# Editing an antibody against an IDEAL domain-containing protein

The target is an IDEAL domain-containing protein from Bacillales, or possibly one domain of it. The site is mostly helical, with hydrophobic side chains set among charged and polar ones.

Target sequence: MRKEKRGDRVVTMEDVIRAYKCRDPEERIPVLRLELDYELALLYEAMRSQNYIQKQKCLQRLWELRRELLMLEEL

Starting antibody Fv: VH: QVQLQQWGAGLLKPSETLSLTCAVYGGSISGHFWSWIRQPPGKGLEWIGEINYTGLKAYNPSLKSRVTMSVDTSKNQFSLKVSSVTAADTAVYFCARLTLGDDGKAVWGKGTTVTVSS VL: QSVLTQPPSASGTPGQRVSISCSGSSSNIGIDGVWWYQQLPGTAPKLLIFLNNYRPSGVPDRFSGSKSGTSASLAISGLRSEDEADYYCAAMDDSLIAWVFGTGTKVTVL

Co-folded model of the target and the binder:
């Protein structure tokens, strides 16, 4: 299970799942930034391993996450 | 393989509301943005709007006042409504995931011909 | 204002290279990626290129894309009769928070 820091506590997978389903921009935006960092790490590994399919998936997910962030910040 | 099936009434009178639904098969609606695009006869593609599984949405500014999109994650479906239609809304309407999904592909529905009578 | 400009047509003979331009602005192509779609007659569009120059699995490598400044280009090398179609560019416009499509280019194989 991936753990991420959110404020002063360790973020669990259950926390990520709950936030992923949340429509509140103030709760969603911090999680989105962590998801962006995660996808950047995956992209780096895909480029190192010359995994073309995974690279394309990471680029697509990064683009969608950036798009969601822009929309939420406009709210 | 993800596939899209779309349906709705194809013949409308002016001032009625266009209502179309798109179902996603072979994959989940979650994690992606889903679009509606239209193409008037003999003309180019016009993006109408997009929605994701949480209901976050964006619309073409020129259509925004008349467009409503919704998502039903329990049915794996998303929908389009266009109010106050006129002959200018006559087009083929497509649902689509414009960018790559987990299957490495974009996907489009087959289109629904919508005719607004005079 | 909310459309990308393409030439209305382009043509070539089999085996030649055809390029299609797509002109946008600093709020879309200038800061975002470009997508290209092929629409064969009577069918839904198909994605050829995403994020400027990436090809999804199954798209032949004779299709290539590039971007410079506020403009983009799709090139079709080794032109074949089955490439006769309409081609559309598309980009997200960050100021409109909207997808914008190009005006479309009809490619004819002579």
């Amino acid at each position: 299970m991936r753990k991420e820091k959110r404020g002063d506590r360790v973020v669990t997978m259950e926390d990520v799942i709950r936030a992923y389903k949340c429509r509140d921009p103030e709760e969603r935006i911090p999680v989105l930034r962590l998801e962006l960092d995660y996808e950047l790490a995956l992209l780096y590994e895909a480029m190192r391993s010359q995994n073309y399919i995974q690279k394309q998936k990471c680029l697509q997910r990064l683009w969608e996450l950036r798009r969601e962030l822009l929309m939420l910040e406009e709210l | 393989q993800v596939q899209l099936q779309q349906w709705g009434a194809g013949l409308l009178k002016p001032s009625e509301t266009l209502s179309l639904t798109c179902a996603v098969y072979g994959g989940s609606i979650s994690g992606h943005f889903w679009s509606w695009i239209r193409q008037p006869p003999g003309k180019g593609l016009e993006w109408i709007g997009e929605i994701n599984y949480t209901g976050l949405k964006a619309y073409n500014p020129s259509l925004k006042s008349r467009v409503t999109m919704s998502v039903d994650t329990s049915k794996n479906q998303f929908s389009l409504k266009v109010s106050s239609v006129t002959a200018a809304d006559t087009a083929v309407y497509f649902c689509a995931r414009l960018t790559l999904g987990d299957d490495g592909k974009a996907v489009w529905g087959k289109g629904t011909t919508v005719t607004v009578s005079s | 204002q909310s459309v990308l400009t393409q030439p209305p047509s382009a043509s070539g003979t089999p085996g030649q290279r055809v390029s299609i331009s797509c002109s946008g602005s600093s709020s879309n192509i200038g800061i975002d990626g470009v997508w290209w779609y092929q629409q064969l007659p009577g069918t839904a569009p198909k994605l050829l290129i995403f994020l400027n120059n990436y090809r999804p699995s199954g798209v032949p490598d004779r299709f290539s894309g590039s971007k410079s400044g506020t403009s983009a280009s799709l090139a079709i090398s080794g032109l074949r009769s089955e490439d006769e179609a309409d081609y559309y560019c598309a980009a997200m416009d960050d100021s409109l928070i909207a997808w914008v499509f190009g005006t479309g280019t009809k490619v004819t194989v002579l």

All structures and binding outcomes here are computed, and none comes from an assay. Numbering runs sequentially along each chain. Antibody residues are marked heavy or light, and unmarked residues belong to the target.

At the start, light Trp35, Leu51, Met92 and Trp99 gather around the target's Trp63, while heavy Phe33 and Leu56 cover its Met71. Antibody carboxylates pair with the target's Arg61, Arg66 and Arg67. Each mutant is compared with the parent sequence, the best design so far, and only improvements are carried forward.

## Heavy H32Y, Y53I and L56Q, light F50T

What happens when three ring-bearing residues and a leucine change together?

Prediction: This mutant is a poorer predicted binder. In the parent sequence, heavy His32 hydrogen-bonds to Glu64, and heavy Leu56 lies against Glu68, Met71 and Leu72. Polar glutamine may suit that partly greasy patch less well, but the mutant cannot be placed reliably, so the cause stays open.

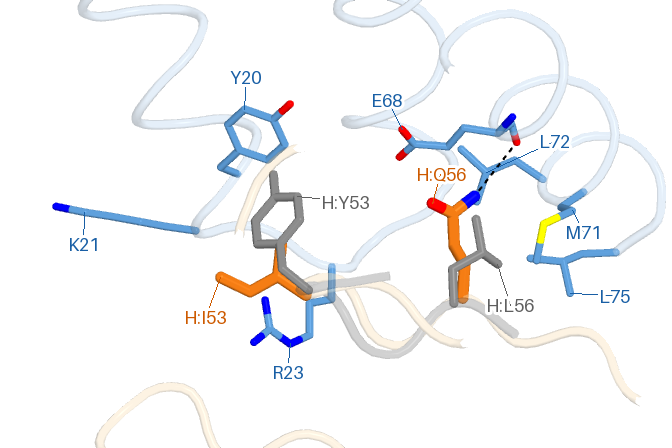
Heavy L56Q and Y53I near Tyr20, Arg23 and Met71, with old side chains gray, new ones orange and target residues blue. The close-ups each come from a single predicted structure, whose polar contacts are dashed; the text follows the consensus of the predictions, so the two can differ.

## Heavy T99S, light Y54D and M92E

How does the site receive a serine and two new acids?

Prediction: The predicted effect is negative. Light Glu92 gains a salt bridge to Arg67, but light Asp54 gives up the tyrosine's packing against Lys55 and Leu59. Heavy Ser99 keeps only the threonine's hydrogen bond to Gln60. The new charge pair may not repay the cost of drawing acids out of water.

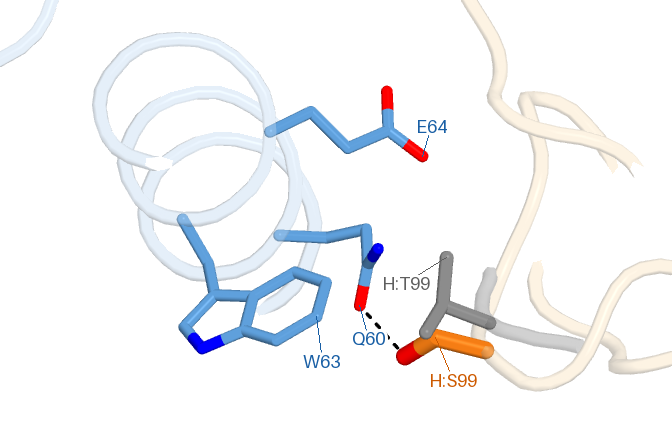
Heavy T99S beside the target's Gln60, Trp63 and Glu64.

## Heavy Y53L, T54D and L56F

What follows from reworking the second heavy loop?

Prediction: The edits are predicted to destabilize the complex. Beforehand, heavy Thr54 has a backbone hydrogen bond with Arg23, and heavy Leu56 meets Met71 and Leu72. The edits bring charge and bulk to these spots, but there is no trustworthy structure to explain the loss.

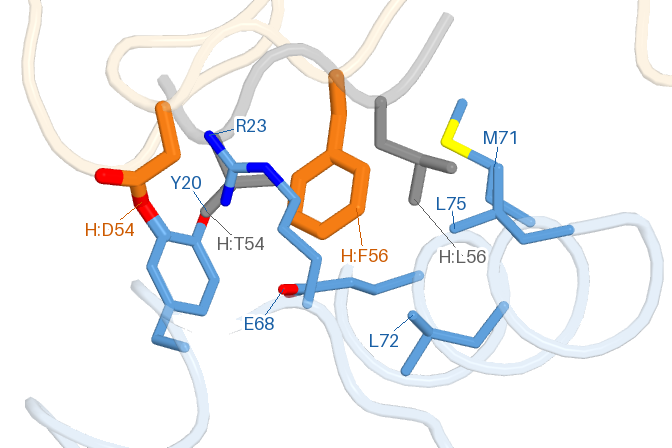
Heavy L56F and T54D near the target's Arg23, Glu68 and Met71.

## Heavy T54Y

Does an aromatic side chain suit heavy position 54?

Prediction: The edit is predicted to be beneficial and joins the parent sequence. The threonine's backbone hydrogen bond with Arg23 gives way to a tyrosine that rests against Glu68 and hydrogen-bonds to it. The longer side chain probably helps by supplying both a packing surface and a hydroxyl within reach of the acid.

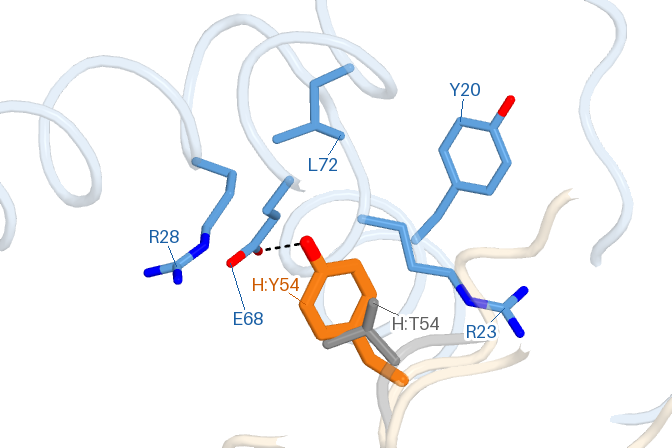
Heavy T54Y among the target's Arg23, Arg28 and Glu68.

## Heavy T99L and D102E, light Y54V

What if two heavy side chains grow while a light one shrinks?

Prediction: The combination is predicted to be deleterious. Heavy Leu99 still touches Glu64 but lacks the hydroxyl that bonded to it, and heavy Glu102 loses a backbone hydrogen bond with Lys57. Light Val54 meets Gln56 instead of Lys55 and Leu59. The lost polar bonds are a plausible cost.

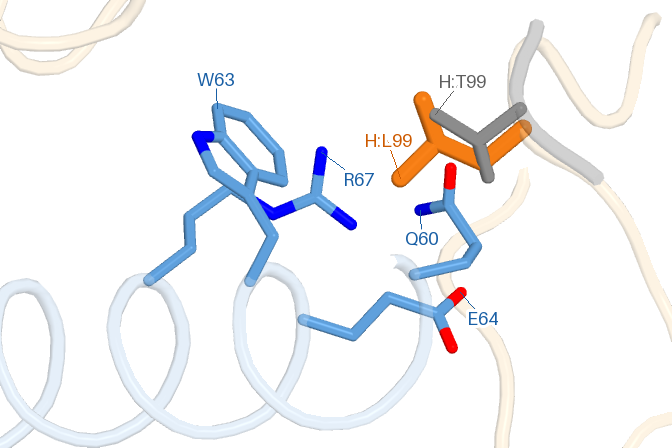
Heavy T99L with the target's Gln60, Trp63 and Glu64.

## Heavy L100V, light Y54L and M92F

How do three exchanges among largely hydrophobic residues fare?

Prediction: The mutant is a better predicted binder and becomes the parent sequence. Heavy Val100 stays against Gln60, without the earlier backbone hydrogen bond. Light Leu54 shifts from Lys55 and Leu59 to Gln56, and light Phe92 keeps Arg67 while leaving Trp63. Since contacts are mostly lost, they do not explain the gain, and no single edit can claim it.

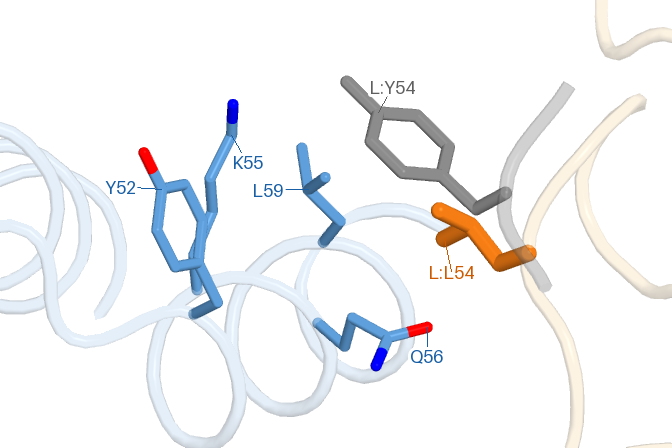
Light Y54L near the target's Lys55, Gln56 and Leu59.

## Heavy Y53I and V100H, light F50T

What comes of adding an isoleucine and two polar residues?

Prediction: The predicted effect is strongly negative. Heavy His100, through a backbone contact, and light Thr50 both gain hydrogen bonds with Gln60. However, heavy Ile53 drops the tyrosine's bond to the Tyr20 backbone, and heavy Tyr54 loses its bond to Glu68. The new bonds apparently cannot make up for what is disturbed.

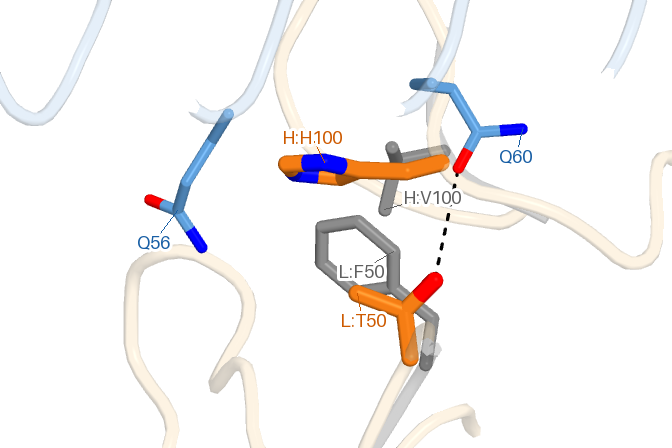
Heavy V100H and light F50T beside the target's Gln56 and Gln60.

## Light L51Q, L54M and W99G

Can glutamine, methionine and glycine stand in for two leucines and a tryptophan?

Prediction: Together they are predicted to destabilize the complex. Light Gln51 adds hydrogen bonds to the backbone of Leu59 and Gln60, and light Met54 reaches Leu59. But light Gly99 has no side chain to replace the ring that lay against Trp63, and that gap may outweigh the additions.

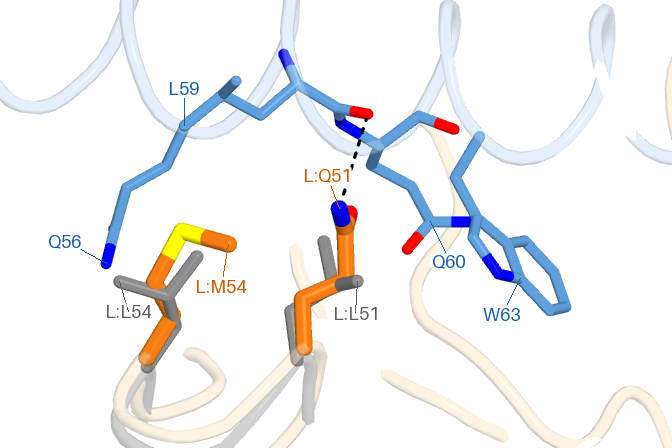
Light L51Q and L54M along the target's Gln56, Leu59, Gln60 and Trp63.

## Heavy Y54T, A58S and V100I, light L54Y

What happens when two reversions accompany two conservative edits?

Prediction: A poorer predicted binder results. Heavy Thr54 still touches Arg23 but loses the tyrosine's contacts with Arg28 and Glu68. Heavy Ser58 and Ile100 behave much like their predecessors, and light Tyr54 regains Leu59. The result fits the earlier benefit of heavy Tyr54, without isolating it.

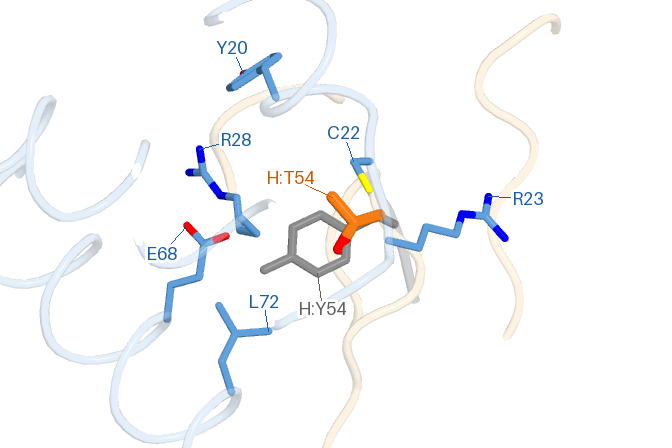
Heavy Y54T among the target's Arg23, Arg28 and Glu68.

## Light R55Q

Does the charge at light position 55 matter?

Prediction: The edit is predicted to be neutral and is not kept. Arginine and glutamine each only graze Gln56, so the charge seems to contribute little.

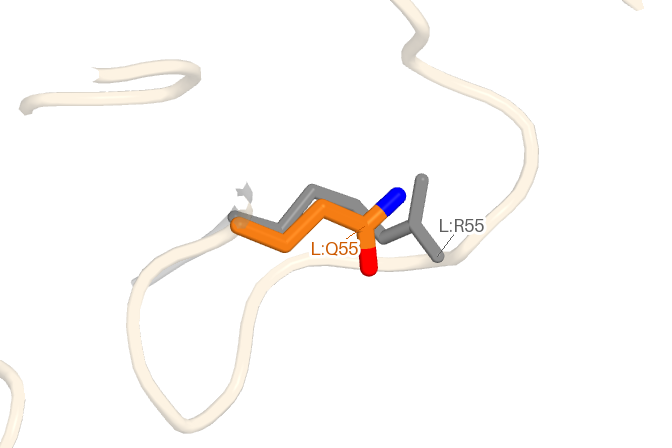
Light R55Q, with no target residue close enough to draw.

## Heavy Y53F, light L51Q, D94I and W99S

How does the complex respond to edits across three loops?

Prediction: The set is predicted to be highly deleterious. Heavy Phe53 lacks the hydroxyl that bonded to the Tyr20 backbone, and light Ile94 cannot keep the salt bridge to Arg66. Light Ser99 trades packing against Trp63 for a hydrogen bond to Arg67, while light Gln51 bonds to the Gln60 backbone. These bonds seem a poor exchange for a charge pair and an aromatic contact.

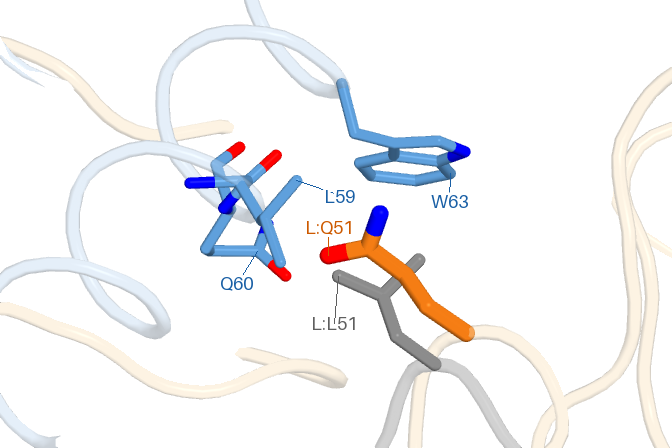
Light L51Q beside the target's Leu59, Gln60 and Trp63.

## Heavy K57R

What does swapping one basic residue for another do?

Prediction: Predicted binding is essentially unchanged, and the parent sequence stays. The lysine merely brushes Met71 and the arginine makes no lasting contact, suggesting a peripheral position.

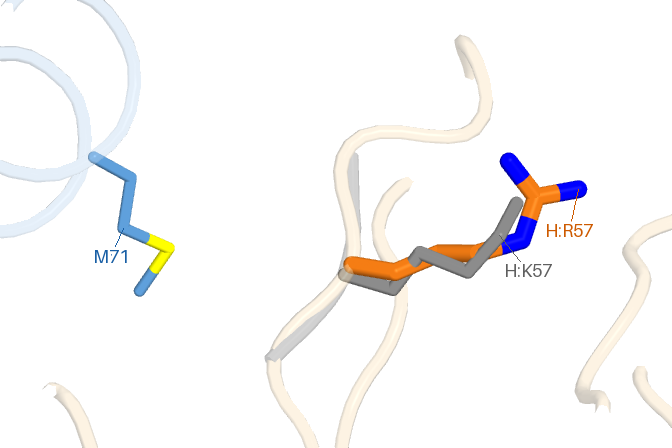
Heavy K57R near the target's Met71.

## Heavy F33Y, T99G and V100S, light W99Q

What if one ring gains a hydroxyl while three side chains shrink?

Prediction: The edits are predicted to destabilize the complex severely. Heavy Tyr33 preserves the contacts with Glu68 and Met71, but heavy Gly99 and Ser100 nearly let go of the target's Gln60. Light Gln99 loses the packing against Trp63. Stripping so much surface from the middle of the site probably drives the loss.

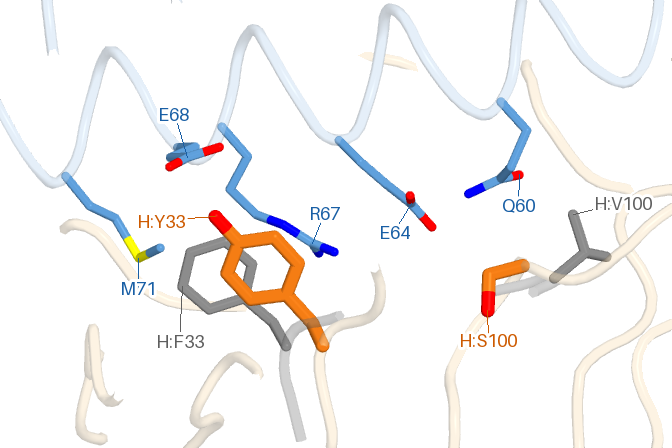
Heavy F33Y and V100S with the target's Gln60, Glu68 and Met71.

## Heavy L56V

How does a shorter hydrophobic side chain fit here?

Prediction: The predicted effect is negative. Valine touches Glu68, Met71 and Leu72, as leucine does. Nearby, though, heavy Tyr54 loses both its packing and its hydrogen bond with Glu68, which bonds to heavy Asn52 instead. Leucine may therefore help position the surrounding loop.

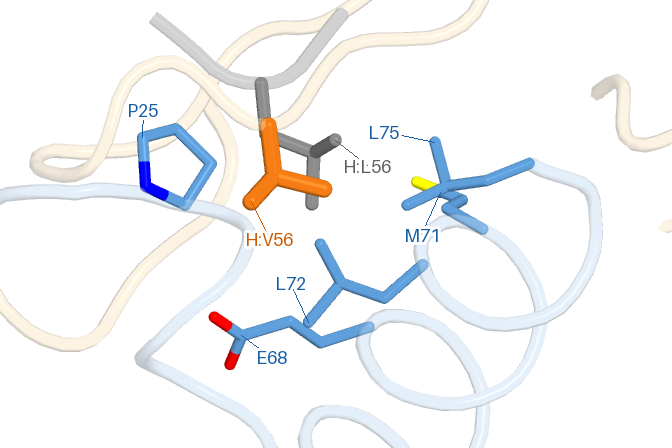
Heavy L56V beside the target's Glu68, Met71 and Leu72.

## Heavy T99S and G101S, light R55N and S95F

What results from one edit within the interface and three at or beyond its edge?

Prediction: The edits are predicted to stabilize the complex, and all enter the parent sequence. Heavy Ser99 keeps the hydrogen bond to Gln60 but sheds the threonine's packing. Heavy Ser101 and light Phe95 make no persistent contact, and light Asn55 only skims Gln56. Heavy Leu56 exchanges Glu68 for Leu75. These shifts offer no clear explanation for the gain.

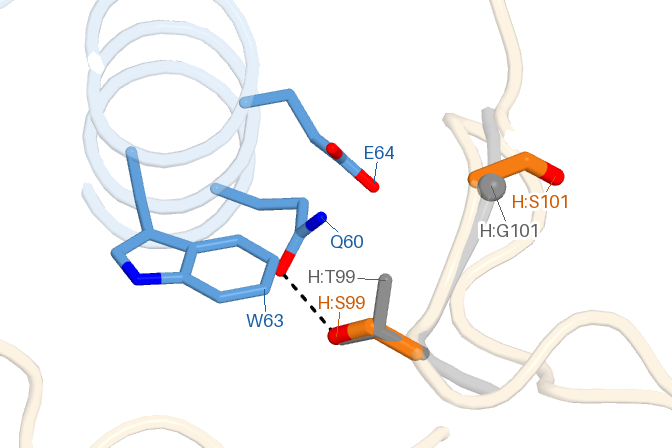
Heavy T99S and G101S near the target's Gln60, Trp63 and Glu64.

## Light D94E

Does the length of this acid make a difference?

Prediction: The predicted effect is neutral, so aspartate stays. Both acids form a salt bridge with Arg66 and lean on Leu70, suggesting that charge matters more than reach.

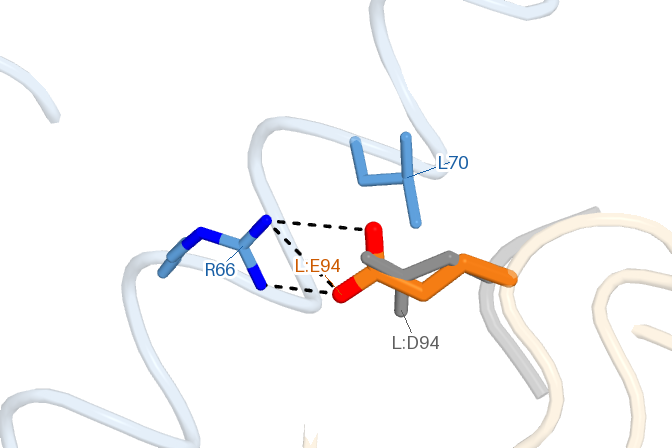
Light D94E beside the target's Arg66 and Leu70.

## The resulting design

The best design carries heavy T54Y, T99S, L100V and G101S with light Y54L, R55N, M92F and S95F. It is a far better predicted binder than the start, and its interface is modelled with confidence.

Final sequence: VH: QVQLQQWGAGLLKPSETLSLTCAVYGGSISGHFWSWIRQPPGKGLEWIGEINYYGLKAYNPSLKSRVTMSVDTSKNQFSLKVSSVTAADTAVYFCARLSVSDDGKAVWGKGTTVTVSS VL: QSVLTQPPSASGTPGQRVSISCSGSSSNIGIDGVWWYQQLPGTAPKLLIFLNNLNPSGVPDRFSGSKSGTSASLAISGLRSEDEADYYCAAFDDFLIAWVFGTGTKVTVL

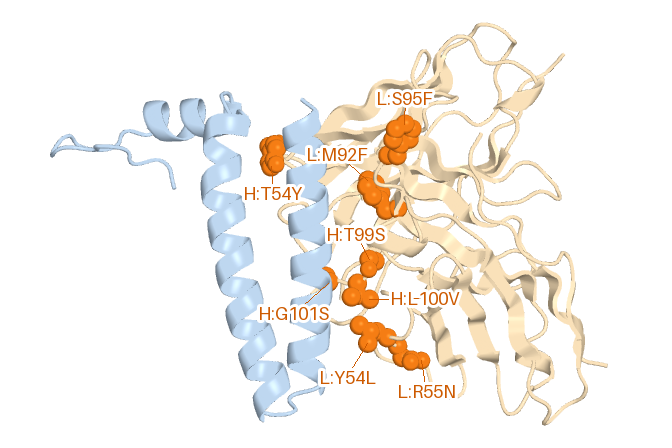
The final complex, with the target pale blue, the antibody pale orange and side chains that differ from the start as orange spheres.

## What this target wants from a binder

The predictions favor a hydrophobic surround for the target's Trp63, built from light Trp35, Leu51 and Trp99. They also favor acids facing its arginines: heavy Asp102 at Arg61, heavy Glu50 at Arg67, and light Asp32 plus either acid at light position 94 at Arg66.

The clearest preferences, supported by single edits, are heavy Tyr54 over threonine for reaching Glu68, and heavy Leu56 over valine beside Met71, which heavy Phe33 also covers. At Gln60, the favored designs offer a small hydroxyl residue at heavy position 99 and an aliphatic one at heavy position 100. Light Leu54 against Gln56 and light Phe92 against Arg67 are favored only as part of a group.

The predictions argue against trading packing or salt bridges for extra hydrogen bonds. Every mutant that replaces light Trp99 or heavy Tyr53 is a poorer predicted binder, though always with other edits present, so the safer course is to keep both rings.